# Designing a minibinder against the circadian clock protein KaiB

KaiB target sequence: MKQQDLNSEKKPKEKQKKSDKDKWILRLYVAGQTPKAVTAFDNLTKICEDQLKGKYAIEVIDLMKNPQLGAADQIFALPTLVRKLPVPVRKIIGDLSNTERVLIGLDLRPAE

Starting binder sequence: GIEIELEVADDGVDLEEQRRFYLENRRRLPISDEPIRVRVHARREETARRIRAGILRIIEEVRRAN

Predicted structure:
């Protein structure tokens, strides 16, 4: 049957993806599966679920496994959270336990 | 040059642990030769100053060792 072919290509993107073109792209760089890394990921996940539910993606990058990947984002401390999108790029270091500082660093709360 | 702007979300950043990690892995973690300027924001100014200095020290030590 050819009805789907008649869509000519706009391969039927999940509507969520099209309506979520402003999705936040976040990378969390860690040095192995340490308690600090686990804490940072848990804290980040909680913040994103509270502030960005349905509108974010987190990629965890372990520099013990792939050290070269840290050069692209110029990582000089671990853990480091990098917001790639939306621009501008933001970097927040630590285990992300201070929620207010993370929100400020992600431009989700005004700085004082 | 390269500008790095960081927010510190944990006053307990362990700079000696960071230093050892980057020195031990210095050949696998290349640092650019371009001038690097670091700006750090933190809840306390003394924390921001300490972290900035520690990061710059790590960069210098890795470059010197390579």
């Amino acid at each position: 049957m050819k009805q789907q072919d008649l869509n000519s290509e706009k391969k039927p993107k999940e509507k969520q993806k099209k309506s979520d073109k402003d999705k936040w792209i976040l990378r969390l760089y860690v040095a192995g599966q340490t308690p600090k890394a686990v804490t940072a990921f848990d804290n980040l996940t909680k913040i994103c679920e509270d502030q960005l539910k349905g509108k974010y993606a987190i990629e965890v990058i372990d520099l013990m496994k792939n050290p070269q990947l840290g050069a692209a984002d110029q990582i000089f401390a671990l853990p480091t959270l990098v917001r790639k999108l939306p621009v501008p790029v933001r970097k927040i270091i630590g285990d992300l336990s201070n929620t207010e500082r993370v929100l400020i660093g992600l431009d989700l709360r005004p700085a004082e | 040059g390269i500008e790095i702007e960081l927010e510190v979300a944990d006053d307990g950043v362990d700079l000696e642990e960071q230093r050892r990690f980057y020195l031990e892995n210095r050949r696998r973690l290349p640092i650019s030769d371009e001038p690097i300027r670091v700006r750090v924001h933190a809840r306390r100014e003394e924390t921001a100053r300490r972290i900035r200095a520690g990061i710059l020290r790590i960069i210098e030590e890795v470059r010197r060792a390579n």

All structures and effects on binding described here are computed estimates, with no experimental test behind them.

## The first helix, the pairing strand and a distant loop

The first candidate changed binder Tyr22 to Trp and Ala42 to Pro. Tyr22, in the first helix, had hydrogen-bonded to the backbone of KaiB's Ile75 and Ala77 and rested against Ile75 and Phe76, while Ala42, in a loop, only grazed target Arg101. For this variant, the interface was predicted to bind far worse than the starting design, the initial reference. No reliable complex emerged, and neither change could be blamed individually.

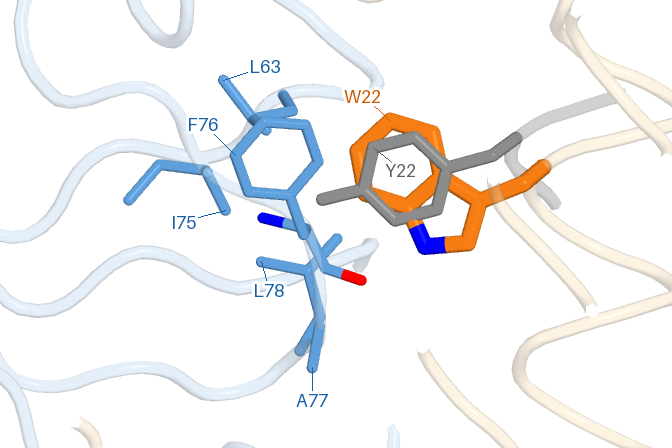
Tyr22 to Trp near target Ile75, Phe76 and Ala77, with the old side chain gray, the new one orange and target residues blue. The close-ups each come from a single predicted structure, whose polar contacts are dashed; the text follows the consensus of the predictions, so the two can differ.

Next came Glu7 to Leu in the binder's first strand. Glu7 had paired through its backbone with target Lys91 and Ile93, touched Ile92 and Gly105, and formed a salt bridge with Arg101. Predicted affinity decreased relative to the reference. Leucine kept the strand pairing but lost the salt bridge, which probably mattered in this setting.

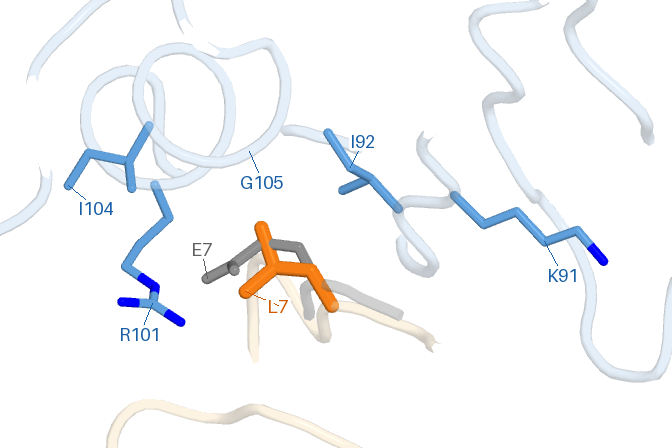
Glu7 to Leu beside target Lys91, Ile92, Arg101 and Gly105.

Consider Gln18 to Leu, where the binder's helical glutamine had lain against target Ala77 and Leu78 and hydrogen-bonded to the Leu78 backbone. This greatly worsened predicted binding and left no dependable pose. Leucine's side chain cannot hydrogen-bond, so the site may need a polar group despite its greasy neighbors.

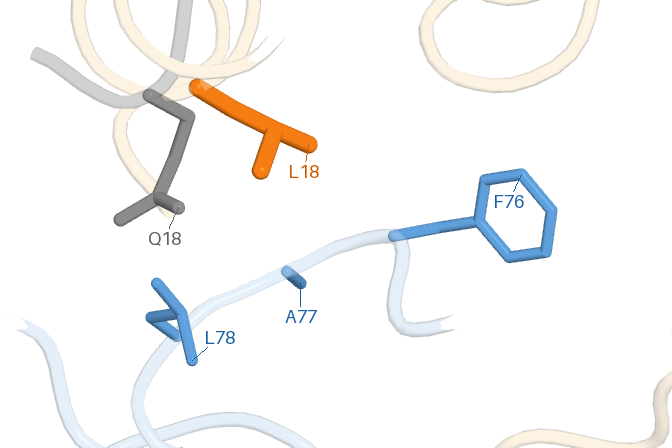
Gln18 to Leu beside target Ala77 and Leu78.

Binder Ala42, with its marginal contact to target Arg101, was then changed to Gln. This appeared to leave modeled affinity far lower, again without a credible complex. The old contact was too slight to explain that result.

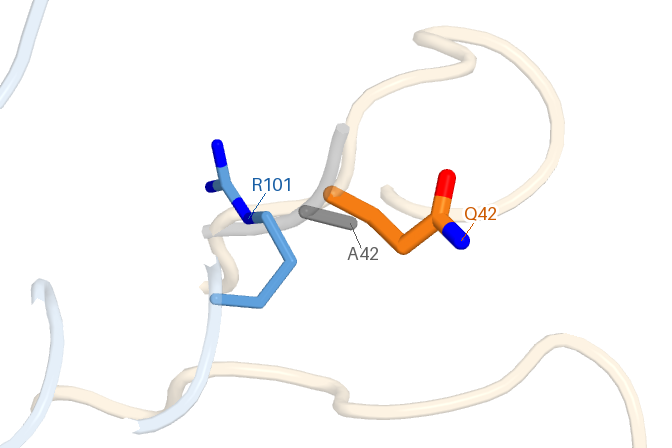
Ala42 to Gln near target Arg101.

Another candidate paired Leu6 to Gln with Tyr22 to Trp, replacing the strand residue against target Lys91 and the helix residue against Ile75 and Phe76. Its interface was predicted to bind far worse and could not be placed with confidence. Both candidates carrying Trp22 had fared badly, suggesting that the indole was too bulky, but it was never tried alone.

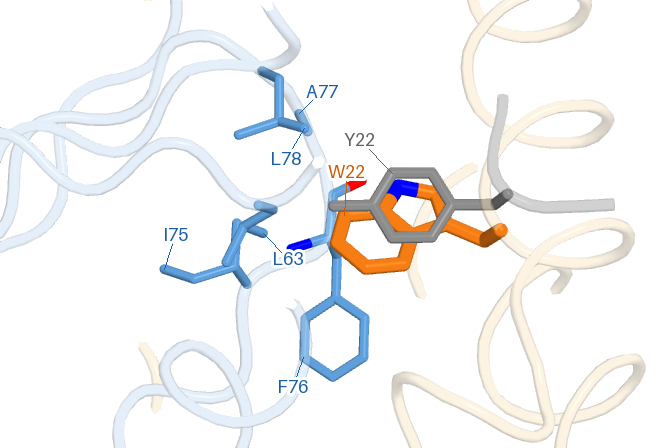
Tyr22 to Trp, one of this candidate's changes, near target Ile75, Phe76 and Leu78.

Phe21 to Tyr added a hydroxyl to a binder ring nestled among target Ala31, Met64 and Leu78. Computed affinity fell sharply from the reference, and no trustworthy pose remained. That nonpolar patch may have offered the hydroxyl neither room nor a partner.

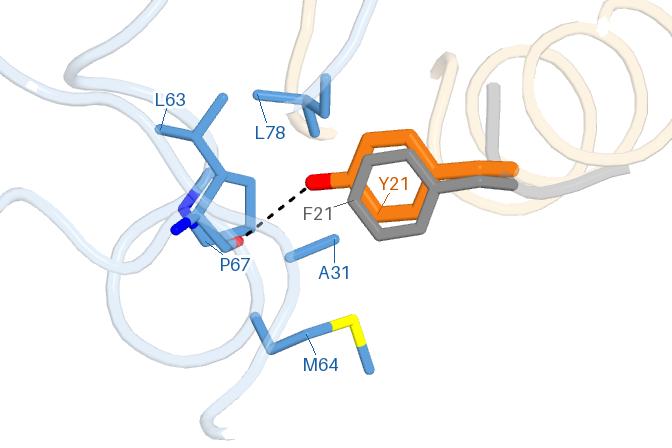
Phe21 to Tyr among target Ala31, Met64 and Leu78.

Glu5 to Arg reversed the charge of a binder strand residue that had only brushed target Lys91. The change tended to worsen predicted binding. Arg5 ended up near KaiB's Arg90, making repulsion between like charges a plausible cause.

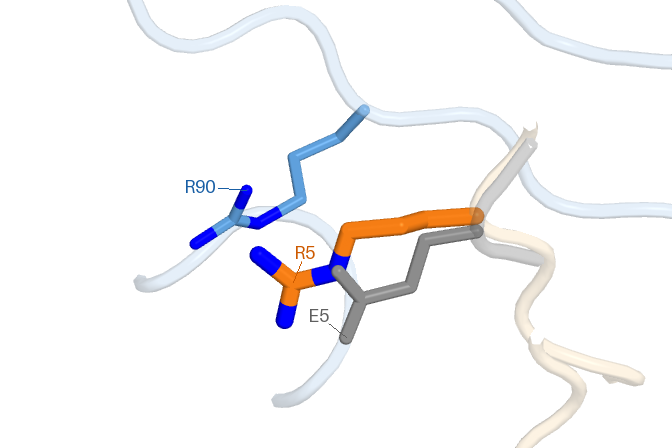
Glu5 to Arg near target Arg90.

## Around KaiB's Pro67 to Leu78 stretch

Leu29 to Tyr altered a binder loop residue whose only partner had been target Pro67. It seemed to leave predicted affinity higher, and this candidate became the reference. Tyrosine kept Pro67, reached Gly70, Ala71 and Phe76, and hydrogen-bonded to the backbone of Gly70 and Ile75. A broad ring with a polar tip probably suited this mix of nonpolar surface and exposed backbone. Elsewhere, binder Asp10 gained a salt bridge to target Lys36, while Tyr22 lost its hydrogen bond to Ile75.

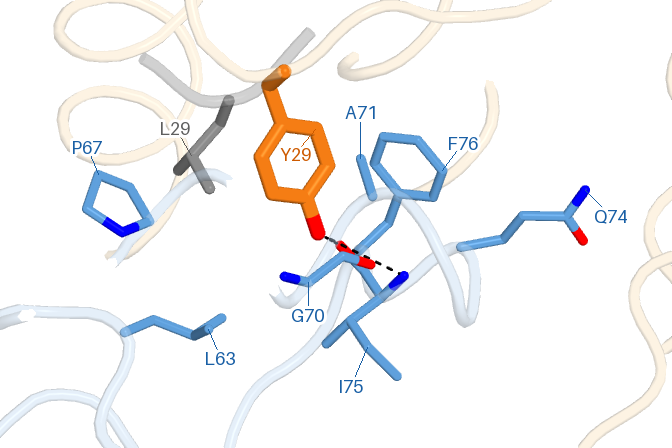
Leu29 to Tyr among target Pro67, Gly70, Ala71, Ile75 and Phe76.

On that reference, Gln18 to Asn shortened the binder side chain that touched target Leu78 and bonded to its backbone. The interface was predicted to bind about the same, so the change was not kept. Asparagine preserved the hydrogen bond and also touched Ala77. Given the leucine result, the amide likely mattered more than the length.

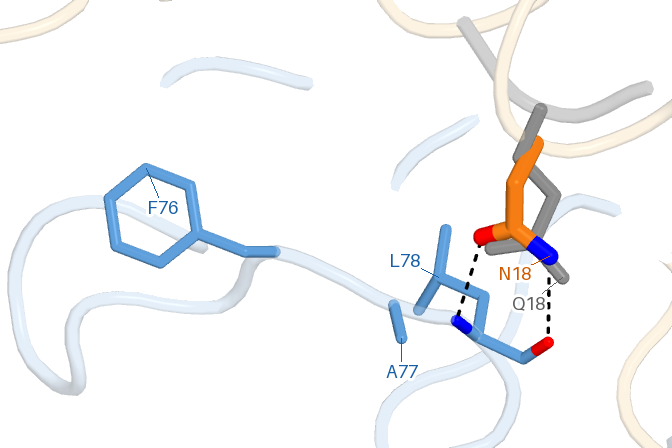
Gln18 to Asn beside target Ala77 and Leu78.

Leu6 to Tyr enlarged the binder strand residue lying against target Lys91 and Ile93. Predicted affinity increased, and the reference now carried both Tyr6 and Tyr29. The ring retained both contacts and added a hydrogen bond to the backbone of target Gln74, probably helping to tie the strand to a second part of KaiB. Binder Arg28 also gained a backbone hydrogen bond with target Gln68.

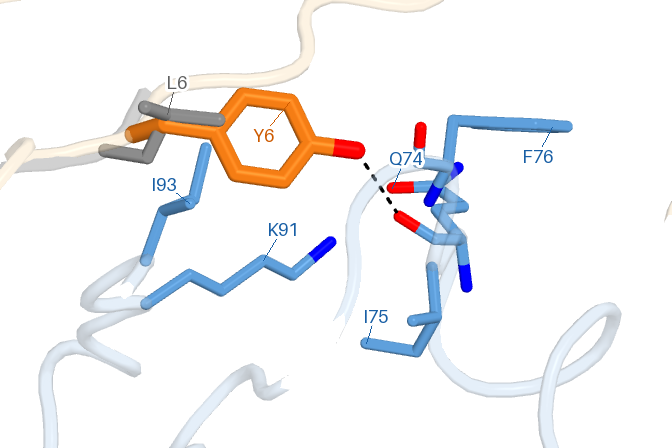
Leu6 to Tyr beside target Gln74, Lys91 and Ile93.

## The strand edge and the loop after it

Now take Glu7 to Leu together with Gln18 to Asn. Binder Glu7 still paired with the target strand and bridged to Arg101, and Gln18 still bonded to the Leu78 backbone. The combination improved predicted binding, and both changes entered the reference. Leu7 kept the pairing and a contact with target Gly105, while Asn18 kept the hydrogen bond and added Ala77. Binder Asp10 gained bonds to the backbone of target Leu96 and Ser97, and Tyr22 regained its bond to Ile75.

Neither change had helped alone on earlier references. The benefit may have depended on combining them, or on the tyrosines now present. Either way, the salt bridge was dispensable here.

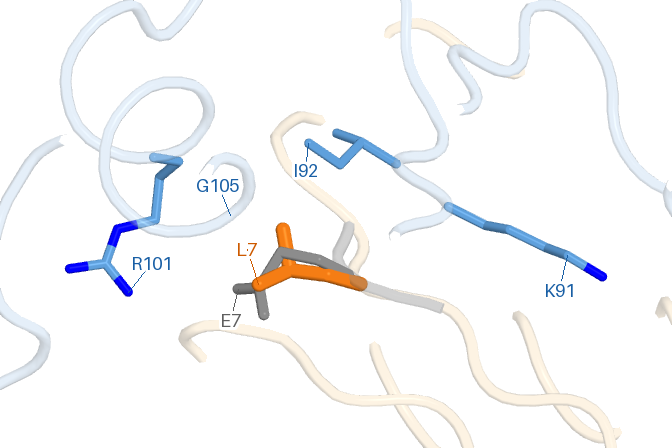
Glu7 to Leu, one half of the pair, near target Lys91, Arg101 and Gly105.

Ala9 to Gly removed the methyl from a binder loop residue whose backbone bonded to target Ile93. This appeared to leave computed affinity lower. The bond survived, but neighboring Val8 lost contact with Ile93, perhaps because glycine loosened the end of the strand.

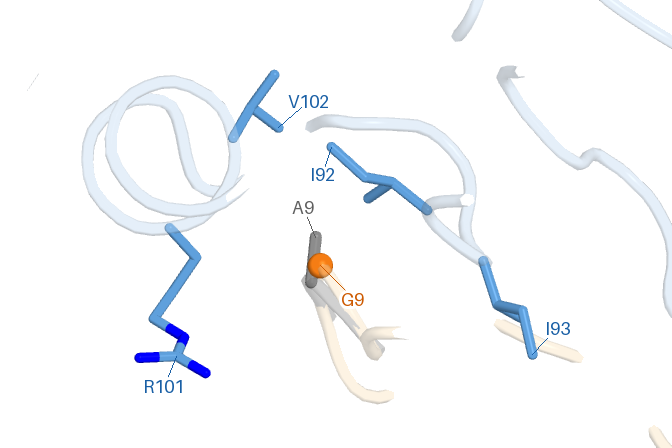
Ala9 to Gly near target Ile92 and Ile93.

Gly12 to Trp placed a large ring where the binder's loop backbone had hydrogen-bonded with that of target Asp95. The interface was predicted to bind far worse. Tryptophan touched target Lys36, but the Asp95 bond disappeared, along with binder Asp10's contacts to Gly94, Leu96 and Ser97. The loop probably needed glycine's small size or backbone freedom to sit so close.

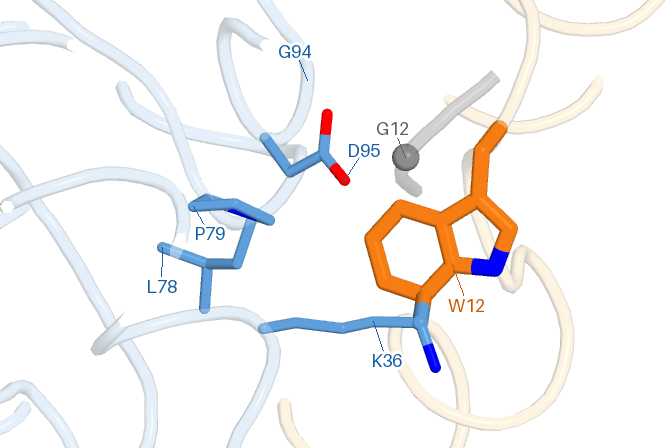
Gly12 to Trp near target Lys36, Gly94 and Asp95.

The next candidate combined Asp10 to Glu with Asn25 to Gln. Binder Asp10 had touched target Gly94 and bonded to the backbone of Asp95, Leu96 and Ser97, despite lying near Asp95's negative charge, while helical Asn25 touched Pro67. Predicted affinity dropped below the reference. Gln25 kept its contact, and Glu10 traded the whole network for a contact with Asn98. The longer acid may have fitted poorly, though the two changes were not separated.

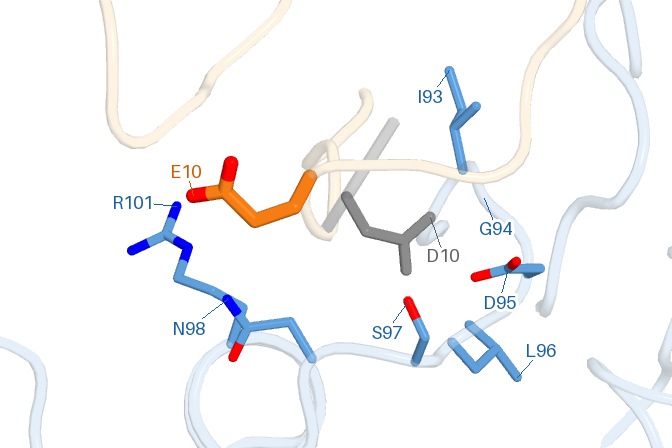
Asp10 to Glu along the target loop from Gly94 to Asn98.

Then there was Asp10 to Gly, which removed that same hydrogen-bonding side chain altogether. It tended to leave predicted binding alone and was not retained. Gly10 only skimmed target Asp95, Ser97 and Asn98, while binder Leu7 and Val8 gained contacts with Arg101. These gains, plus relief from charge repulsion, may have offset the losses. Missing hydrogen bonds alone were therefore an unlikely explanation for the Glu10 candidate's result.

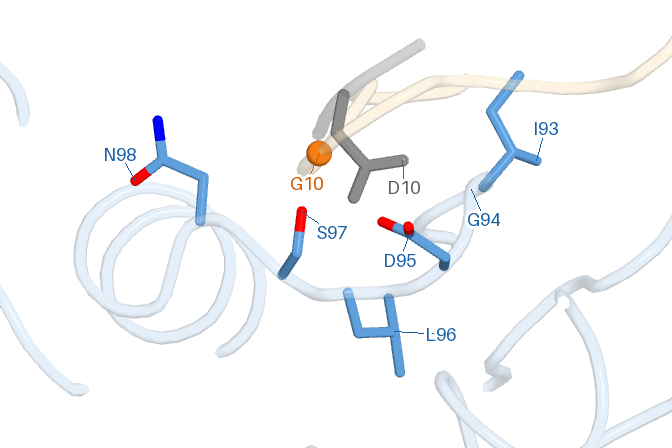
Asp10 to Gly near target Asp95, Ser97 and Asn98.

## The helix against Ile75 and Phe76

Tyr22 to Phe removed the binder hydroxyl bonded to target Ile75's backbone, from a ring that also contacted Ile75, Phe76 and Leu78. Modeled affinity seemed to stay about where it was, and the reference kept tyrosine. Phenylalanine preserved the packing, suggesting that the ring's fit counted for more than its hydroxyl.

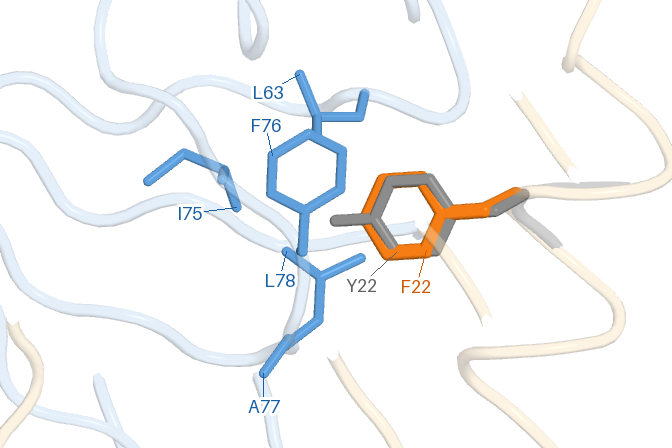
Tyr22 to Phe against target Ile75, Phe76 and Leu78.

## The complete interface

The best design carried Leu6 to Tyr, Glu7 to Leu, Gln18 to Asn and Leu29 to Tyr. It was predicted to bind far better than the start, with a confidently modeled interface.

Final binder sequence: GIEIEYLVADDGVDLEENRRFYLENRRRYPISDEPIRVRVHARREETARRIRAGILRIIEEVRRAN

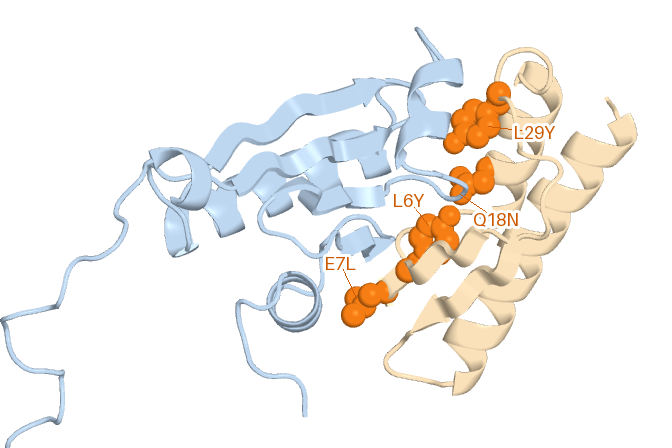
The final complex, with KaiB pale blue, the binder pale orange and side chains that differ from the start as orange spheres.

The predictions favored a binder that paired its backbone at positions 7 and 9 with KaiB's Lys91 and Ile93, and covered KaiB's Phe76 with nonpolar side chains, including Ile4, Ile31, Ile55 and Ile59. They favored tyrosines at binder positions 6 and 29, where a ring could pack while its hydroxyl reached target backbone. The helix did best with Phe at 21, Tyr or Phe at 22, and an amide at 18 facing target Leu78. The loop suited Ala9 and Gly12, and accepted Asp or Gly at 10. Leu7 was favored only alongside Asn18 and the two new tyrosines.

The models argued against Arg at binder position 5, Gly at 9, bulk at 12, Leu at 18, a hydroxyl at 21 and Gln at 42. Trp22, Pro42, Gln6, Glu10 and Gln25 also deserve caution, although each appeared only alongside another change.